# A minibinder against a nuclear transport factor 2 family protein

The target is a nuclear transport factor 2 family protein from a Chloroflexota bacterium.

Target sequence: MTPPEQVLNFFASGSTDPDAKEKLAPMNWYGNDAMWVILPPGGEMVGRLFDKIPPYRMRYGTVFWQARRLDGAAIATPQPMGPADVGFQAGGPGFSERGCWEVTYTLDGQDPLRFVLKVR

Starting minibinder: SLEELLEEVMKPDSPEEMIEKFKDKLSKKDLIELLEFMKEKLKELGVEKFIDKAISEIRNGGLTIEEAIRALYKVVEAAQKFRYIVEFS

Predicted structure:
């Protein structure tokens, strides 16, 4: 998906790389009116970059998340993130158990953003 | 060690969480030492000017420990977002 310009500008802001927005734009952006994330390629969490999936909030609020394992019975509901204003939330779910997980973010219980991750 | 401390300061999900975890464990001197270490360890991320600003504020600004940790958090935030630029360049 293509994120709003404000999201790209935020991720590029303060960077010394003159091509920062050009490098960020083709990433695997996913979002709705409330939040945006960068998803790992193929939905696979590898390396340190994708050990969390931090959201960008489009408005003030608390990010709640839930994850359920699609190839098992496990459910995870970590501590909510916020409340805070428009901007990057530096956290996100960390997974200690391998599996295929469906993650759902909400902002103040609204506007669910749902995606699938393969946690290796 | 400073490497272990760096790993721990990258974990909090908010400045409030970072303050709660570290306000009673780290001095402003410790924070400056950590920031100097981060300048070397994170140099490829392009956060040096954020680090220099934080060090200057902590040294010269009369900050409380809580305010100093918030300055550190701004550096951590920049590092986390700039990883995307470096990882996919």
């Amino acid at each position: 998906m293509t994120p709003p310009e404000q999201v790209l500008n935020f991720f590029a802001s303060g960077s010394t790389d003159p091509d920062a927005k050009e490098k960020l734009a083709p990433m695997n952006w996913y979002g709705n009116d409330a939040m945006w994330v960068i998803l790992p390629p193929g939905g696979e969490m590898v390396g340190r970059l994708f050990d969390k999936i931090p959201p960008y909030r489009m408005r003030y609020g608390t990010v709640f998340w839930q994850a359920r394992r699609l190839d098992g019975a496990a459910i995870a509901t970590p501590q909510p993130m916020g409340p805070a204003d428009v901007g990057f939330q530096a956290g996100g779910p960390g997974f200690s158990e391998r599996g295929c997980w469906e993650v759902t973010y909400t902002l103040d219980g609204q506007d669910p953003l749902r995606f699938v991750l393969k946690v290796r | 060690s400073l490497e272990e401390l760096l790993e721990e300061v990258m974990k909090p999900d908010s400045p409030e969480e970072m303050i709660e975890k570290f306000k009673d464990k780290l001095s402003k001197k410790d924070l400056i030492e950590l920031l100097e270490f981060m300048k070397e360890k994170l140099k490829e991320l392009g956060v040096e000017k954020f680090i220099d600003k934080a060090i200057s504020e902590i040294r010269n600004g009369g900050l409380t420990i809580e305010e100093a940790i918030r300055a550190l958090y701004k550096v951590v935030e920049a590092a986390q977002k700039f990883r995307y630029i470096v990882e996919f360049s």

All structures and binding effects described here are computed, and none has been measured.

## The binder's C-terminal helix

The first variant is p.Glu77Asp + p.Lys81Glu + p.Phe88Tyr, all in helix 5. Glu77 rests on target Phe88, Lys81 lies against target Phe10 and Phe11 while hydrogen bonding to Phe10 and Ser13, and the binder's own Phe88 meets target Met27, Leu49 and Phe50. Predicted binding is weaker. No reliable pose emerges, so contacts offer no explanation, though glutamate could not replace lysine as a donor to backbone carbonyls.

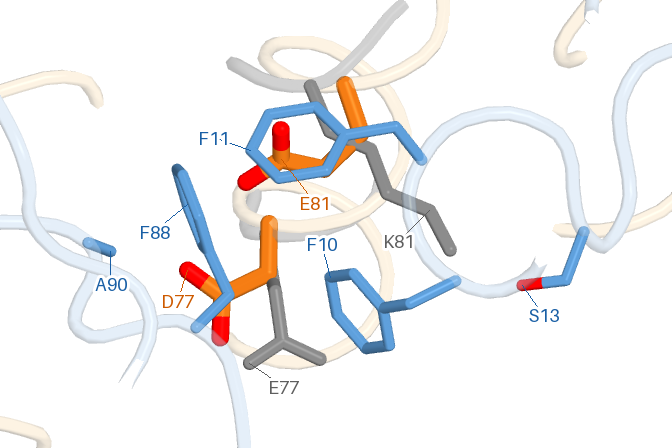
The p.Lys81Glu and p.Glu77Asp sites, laid onto the earlier pose near target Phe10, Ser13 and Phe88, with old side chains gray, new ones orange and target residues blue. Each close-up shows one of several predicted models, with close polar atoms joined by dashes; only those that persist from model to model count as bonds in the text.

Next comes p.Gly46Asn + p.Gln80Glu + p.Phe82Leu. Gly46, in a loop, has no steady partner; Gln80 touches target Phe88 and Ala90, and Phe82 covers target Gly14 and Ser15. Predicted binding is essentially unchanged, and the starting sequence remains the working design. Asn46 hydrogen bonds to target Thr16, while Glu80 loses Ala90 and Leu82 loses Gly14, so small gains and losses may cancel.

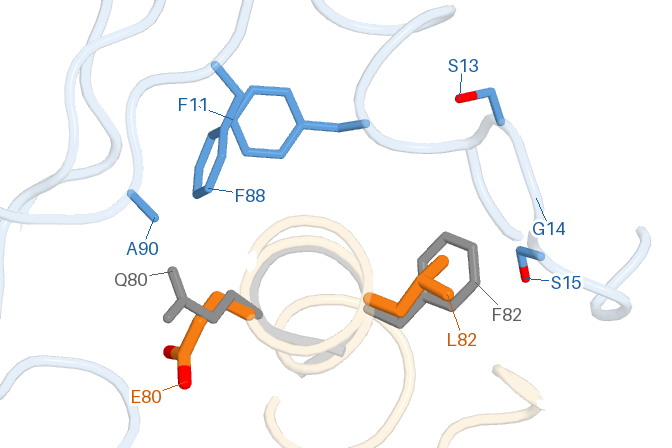
The p.Phe82Leu and p.Gln80Glu sites with target Gly14, Ser15, Phe88 and Ala90.

On its own, p.Glu77Leu replaces the acid lying on target Phe88 with a hydrophobic side chain. The complex is predicted to be about as stable as before, and the mutation is not kept. Leu77 additionally reaches target Phe10, but binder Tyr84 and Phe88 let go of target Leu49. The charge at 77 appears dispensable.

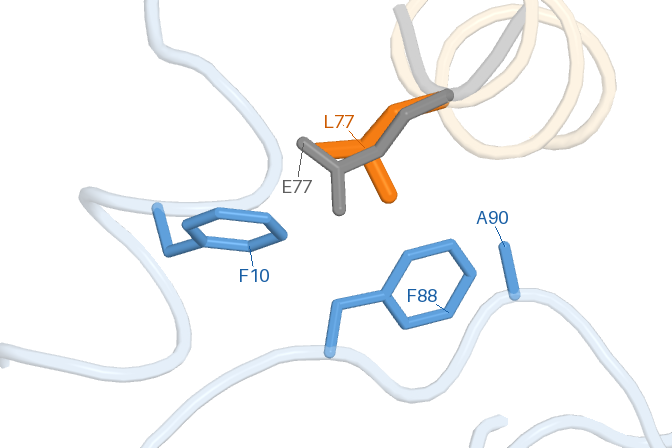
The p.Glu77Leu site beside target Phe10, Phe88 and Ala90.

With p.Tyr84Ile, the change falls on a ring contacting target Phe11, Met27, Ile38, Leu49 and Phe50. This is predicted to stabilize the complex greatly, and the variant becomes the working design. Ile84 itself touches only target Ile38 and Pro54, but the binder shifts. Its Leu6 and Met10, in helix 1, reach target Leu49, and its Phe88 now lies against target Ile38, Leu39, Pro40, Pro41 and Ile53. Tyrosine's bulk probably prevented this seating, which is a reminder that a residue with many neighbours need not fit well.

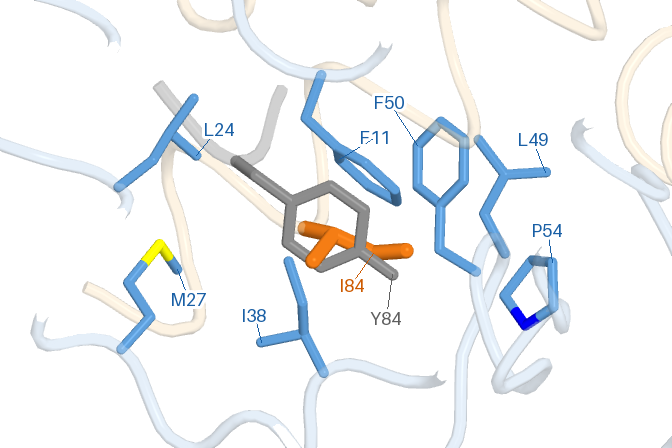
The p.Tyr84Ile site among target Phe11, Met27, Ile38, Leu49, Phe50 and Pro54.

The variant p.Glu77Gln + p.Lys81Arg + p.Phe88Leu alters Glu77 on target Phe88 and Ala90, Lys81 at target Phe10 and Ser13, and binder Phe88 in its new site. Predicted binding is much weaker. Gln77 and Arg81 both hydrogen bond to the target backbone, but Leu88 moves over to target Met27, Leu49 and Phe50, and helix 1 loses contacts as the pose shifts. Leucine may be too small to hold the ring's place, although the three effects cannot be separated.

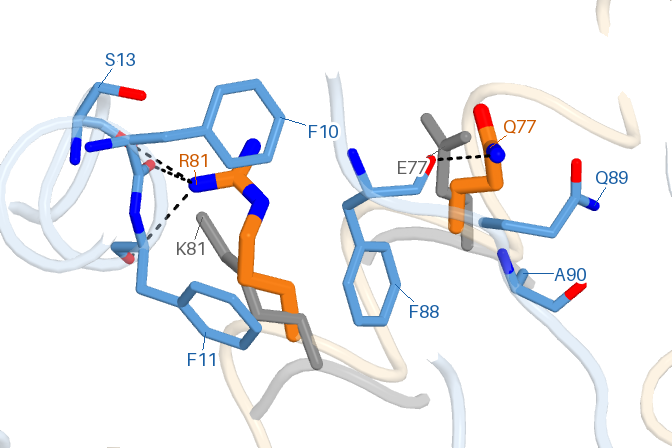
The p.Lys81Arg and p.Glu77Gln sites with target Phe10, Phe11, Ser13 and Phe88.

## Around target Gly14, Pro41 and Phe50

Three helices change in p.Leu6Val + p.Leu45Ser + p.Phe82Met. Leu6 touches target Leu49, Leu45 touches target Phe50, and Phe82 lies over target Gly14 and Ser15. The combination is predicted to destabilize the complex severely. None of the replacements keeps a steady contact, and binder Met10 also leaves target Leu49 and Phe50. Shortening both leucines plausibly strips the hydrophobic cover from this target loop.

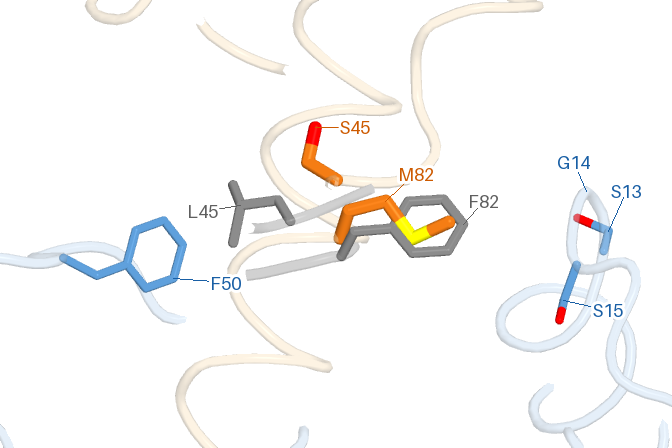
The p.Phe82Met and p.Leu45Ser sites near target Gly14, Ser15 and Phe50.

The single mutation p.Phe82Tyr adds a hydroxyl to the ring over target Gly14 and Ser15. Predicted binding hardly moves, so the working design keeps phenylalanine. Tyr82 only grazes those residues, and backbone hydrogen bonds are both gained and lost elsewhere. This position seems fairly permissive.

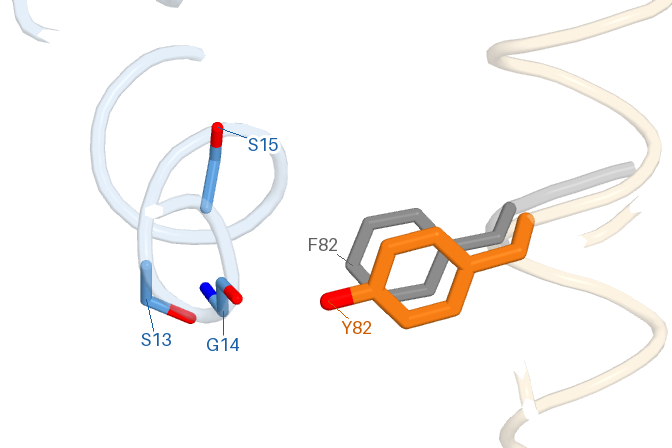
The p.Phe82Tyr site beside target Ser13, Gly14 and Ser15.

In p.Ala79Glu + p.Glu87Asp + p.Phe88Asn, the original residues are Ala79 against target Phe50, Glu87 brushing target Pro41, and Phe88 in the site around target Ile38. A large destabilization is predicted. Glu79 still touches Phe50, Asp87 sits near the like charge of target Asp51, and Asn88 reaches only target Met27. Both charge repulsion and the vacated hydrophobic site could contribute.

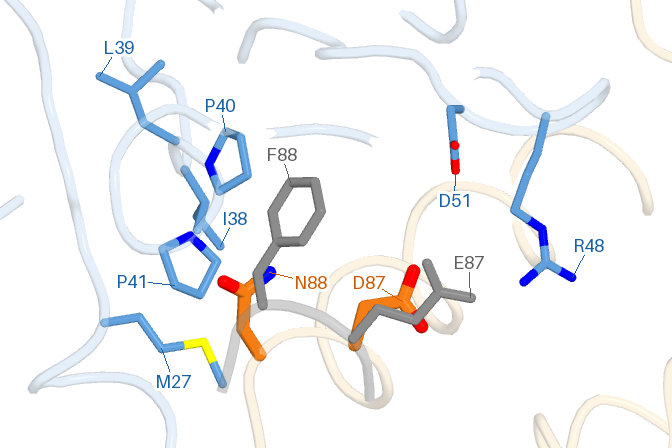
The p.Phe88Asn and p.Glu87Asp sites with target Met27, Ile38, Pro41 and Asp51.

The variant p.Glu7Lys + p.Gln80Tyr + p.Phe82Tyr changes Glu7, at the edge of target Leu49; Gln80, on target Phe88 and Ala90; and Phe82, over target Gly14 and Ser15. Predicted binding is stronger, and all three mutations pass into the working design. Tyr80 keeps glutamine's partners and adds target Phe50, Lys52 and Pro54. Tyr82 hydrogen bonds to the backbone of target Ser13, while Lys7 remains marginal. Since Tyr82 alone made little difference, the broad ring at 80 is the likeliest contributor, but no variant isolates it.

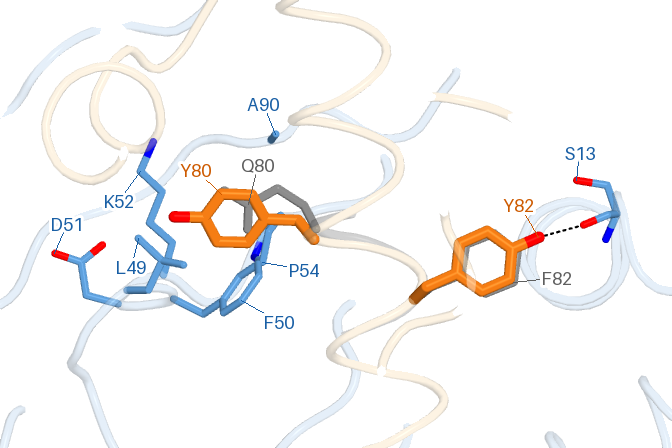
The p.Gln80Tyr and p.Phe82Tyr sites with target Ser13, Phe50, Lys52, Pro54 and Ala90.

## Along the target's loop backbones

Two basic residues and an acid are replaced in p.Lys49Leu + p.Glu77Thr + p.Arg83Met. Lys49, in helix 4, hydrogen bonds to the backbone of target Gly14, and Arg83 to that of target Val46 and Phe50; Glu77 rests on target Phe88 and Ala90. The variant is predicted to destabilize the complex. Thr77 keeps its partners, binder Leu49 has none, and Met83 simply lies against target Leu49 and Phe50. Hydrophobic side chains cannot donate to carbonyls, which may account for the cost.

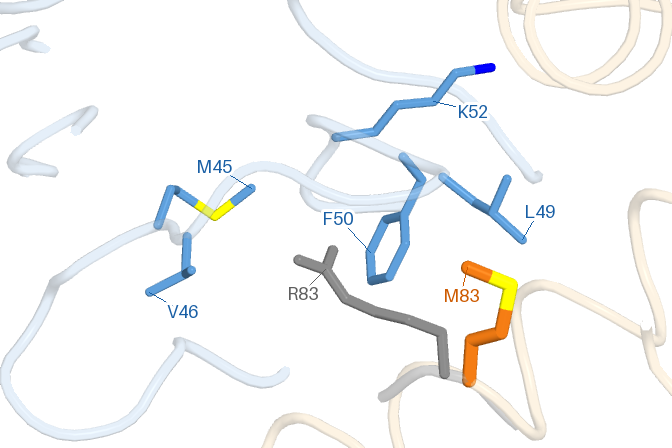
The p.Arg83Met site near target Val46, Leu49 and Phe50.

Next is p.Pro12Gln + p.Lys81Ile + p.Arg83Ser. The backbone of Pro12, in the loop after helix 1, bonds to target Lys52; Lys81 bonds to target Phe10 and Ser13, and Arg83 to target Val46 and Phe50. Predicted binding is far weaker. All these hydrogen bonds disappear, as do those from binder Met10 and Lys11 to target Lys52. Ile81 and Ser83 still touch aromatic target residues, suggesting that packing does not make up for the lost polar anchors.

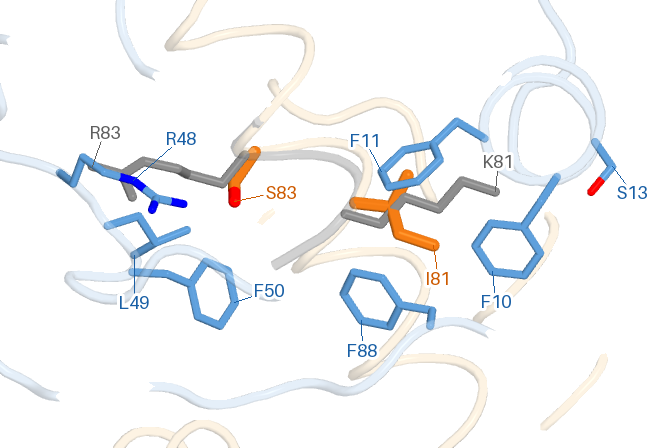
The p.Lys81Ile and p.Arg83Ser sites with target Phe10, Ser13, Phe50 and Phe88.

The variant p.Pro12Leu + p.Leu45Gln + p.Glu77Tyr revisits the proline at target Lys52, the leucine on target Phe50 and the glutamate on target Phe88 and Ala90. It is predicted to destabilize the complex substantially. The mutated positions do not show why: each keeps its partners, and Tyr77 even adds a hydrogen bond. Elsewhere, binder Lys49, Tyr82 and Arg83 lose bonds to target Gly14, Ser13 and Val46, respectively, so the effect may be indirect.

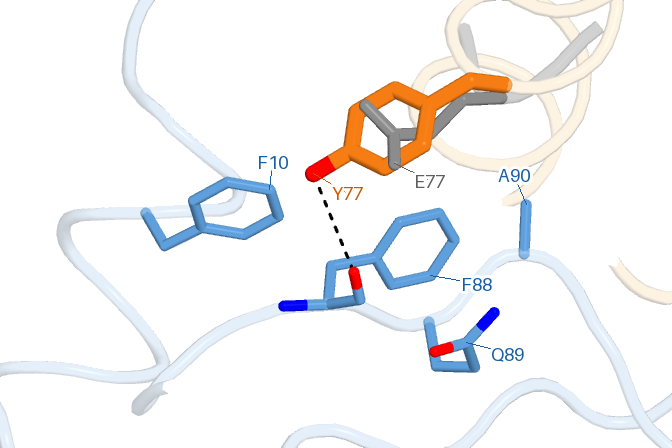
The p.Glu77Tyr site beside target Phe10, Phe88, Gln89 and Ala90.

Each residue changed in p.Lys49Arg + p.Tyr73His + p.Tyr82Glu bonds to the target backbone: Lys49 at Gly14, Tyr73 at Ala90 and Tyr82 at Ser13. Here predicted binding is weaker. Arg49 preserves its bond, Glu82 switches to target Ser15, and His73 has no steady contact. Histidine may be too short to reach where the tyrosine did.

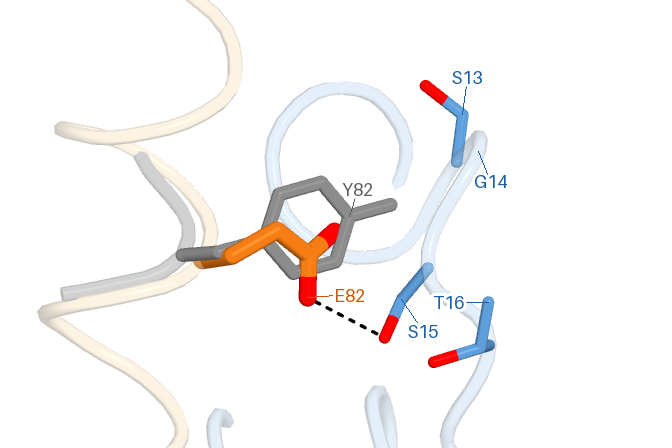
The p.Tyr82Glu site with target Ser13, Gly14, Ser15 and Thr16.

In p.Lys81Met + p.Arg83Met + p.Ser89Phe, methionines replace the donors to target Phe10, Ser13, Val46 and Phe50, and a ring replaces the terminal serine that skims target Met27 and Pro41. The complex is predicted to be much less stable. With no dependable pose, the reason is uncertain. Methionine offers similar length without the charged tip, so the result fits a need for hydrogen bonding at 81 or 83, though Phe89 could also interfere.

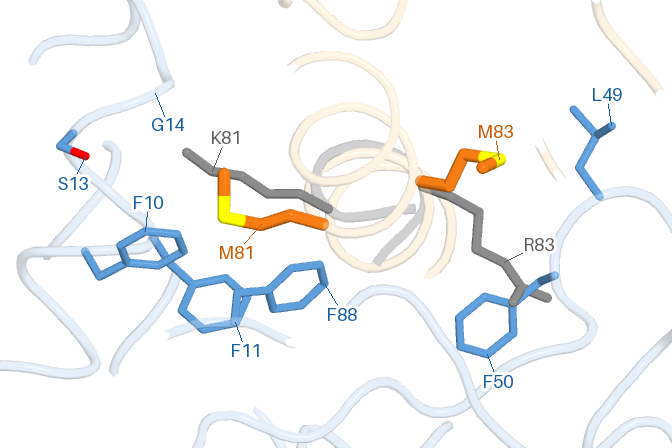
The p.Lys81Met and p.Arg83Met sites near target Phe10, Ser13, Leu49 and Phe50.

## Binder positions 80 to 88

The variant p.Lys49Glu + p.Tyr80Glu + p.Arg83Leu removes the donors to target Gly14, Val46 and Phe50, along with the ring that stretches from target Phe50 to Ala90. Predicted binding weakens sharply. Glu80 forms a salt bridge with target Lys52 and bonds to target Gly91, but leaves Pro54. Glu49 has no steady partner, and Leu83 only touches target Phe50. The new ion pair apparently cannot repay the combined losses.

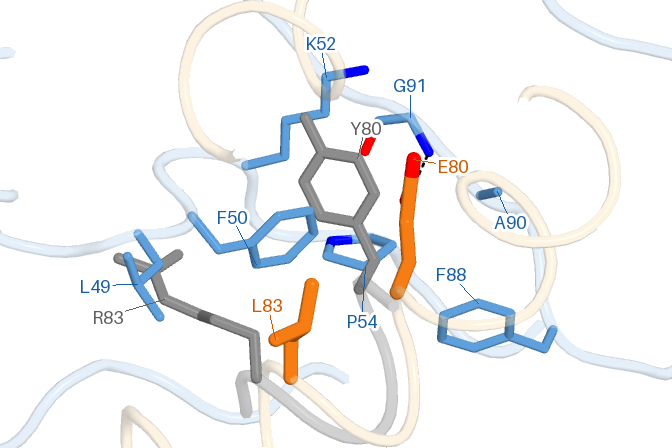
The p.Tyr80Glu and p.Arg83Leu sites with target Phe50, Lys52, Pro54 and Gly91.

With p.Phe88His, the only residue changed is the one against target Ile38, Leu39, Pro40, Pro41 and Ile53. This is predicted to destabilize the complex greatly. His88 contacts only target Met27, and the backbones of binder Met10 and Pro12 lose their bonds to target Lys52. A smaller, polar ring seems unable to hold this hydrophobic site. Leucine and asparagine also left it, but here the cost traces to position 88 alone.

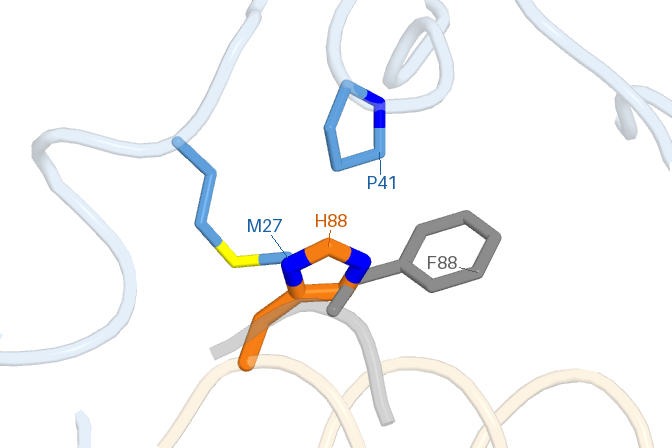
The p.Phe88His site near target Met27 and Pro41, with the old binder laid onto the new pose.

Three starting residues return in p.Tyr80Gln + p.Tyr82Phe + p.Ile84Tyr. Beforehand, Tyr80 spans target Phe50 to Ala90, Tyr82 bonds to target Ser13, and Ile84 touches target Phe11, Ile38 and Phe88. Predicted binding is much weaker. Gln80 keeps only target Phe88 and Ala90, Phe82 returns to target Gly14 and Ser15, and both Tyr84 and binder Phe88 meet target Met27. These contacts resemble the starting ones, consistent with tyrosine at 84 favoring the earlier seating.

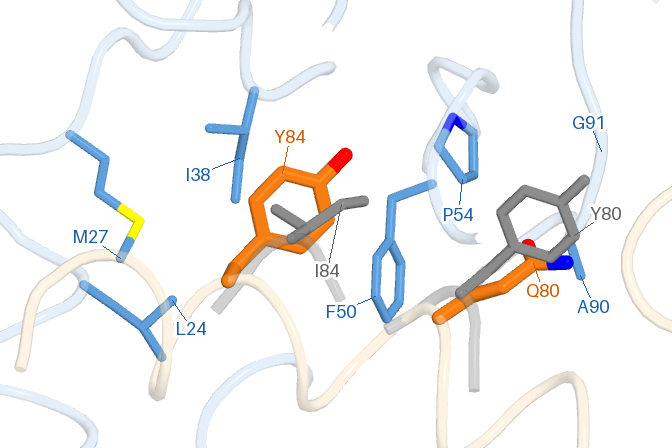
The p.Ile84Tyr and p.Tyr80Gln sites with target Met27, Ile38, Phe50, Pro54 and Ala90.

The variant p.Tyr73Phe + p.Tyr80Leu + p.Ile85Asp alters Tyr73, bonded to target Ala90; Tyr80, with its broad footprint; and Ile85, against target Phe11. A large loss of stability is predicted. Phe73 touches Ala90 without the hydrogen bond, Leu80 retains only target Phe50 and Ala90, and Asp85 barely reaches target Leu24 and Met27. Reduced packing and a charge beside hydrophobic residues probably both count against it.

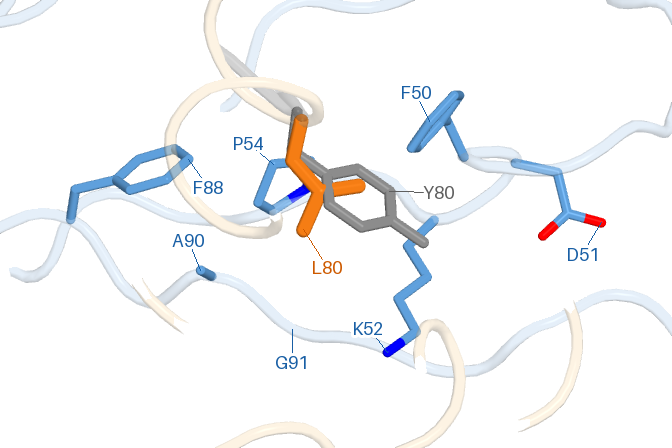
The p.Tyr80Leu site among target Phe50, Lys52, Pro54, Phe88 and Ala90.

## What the target asks of a binder

The best design overall carries p.Glu7Lys + p.Gln80Tyr + p.Phe82Tyr + p.Tyr84Ile. It has a confidently modelled interface and much stronger predicted binding than the starting minibinder.

Final sequence: SLEELLKEVMKPDSPEEMIEKFKDKLSKKDLIELLEFMKEKLKELGVEKFIDKAISEIRNGGLTIEEAIRALYKVVEAAYKYRIIVEFS

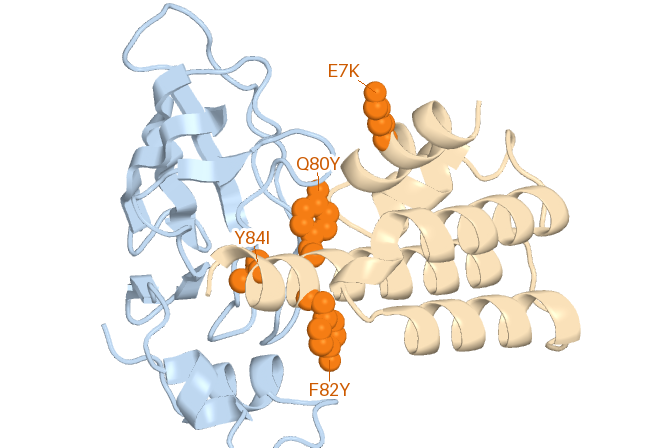
The final complex, with the target pale blue, the binder pale orange and side chains that differ from the start as orange spheres.

The predictions favor a hydrophobic face on helix 5, with isoleucine rather than tyrosine at 84 and phenylalanine at 88 against target Ile38 to Pro41 and Ile53. These two preferences have the firmest support, because single mutations establish them. Combined mutations also point to a broad aromatic at 80, a hydrophobic residue at 85, and leucines at 6 and 45 to cover target Leu49 and Phe50.

Around this face, the predictions favor hydrogen-bond donors that reach the target backbone: Lys81 at target Phe10 and Ser13, Arg83 at target Val46 and Phe50, Lys49 at target Gly14, and Tyr73 at target Ala90. Both replacements of binder Pro12, beside target Lys52, occur in variants with weaker predicted binding. Positions 77 and 82 allow some latitude. The changes to avoid, on these predictions, are a smaller or polar residue at 88, tyrosine at 84, acids next to the hydrophobic patches, and side chains that give up the backbone hydrogen bonds.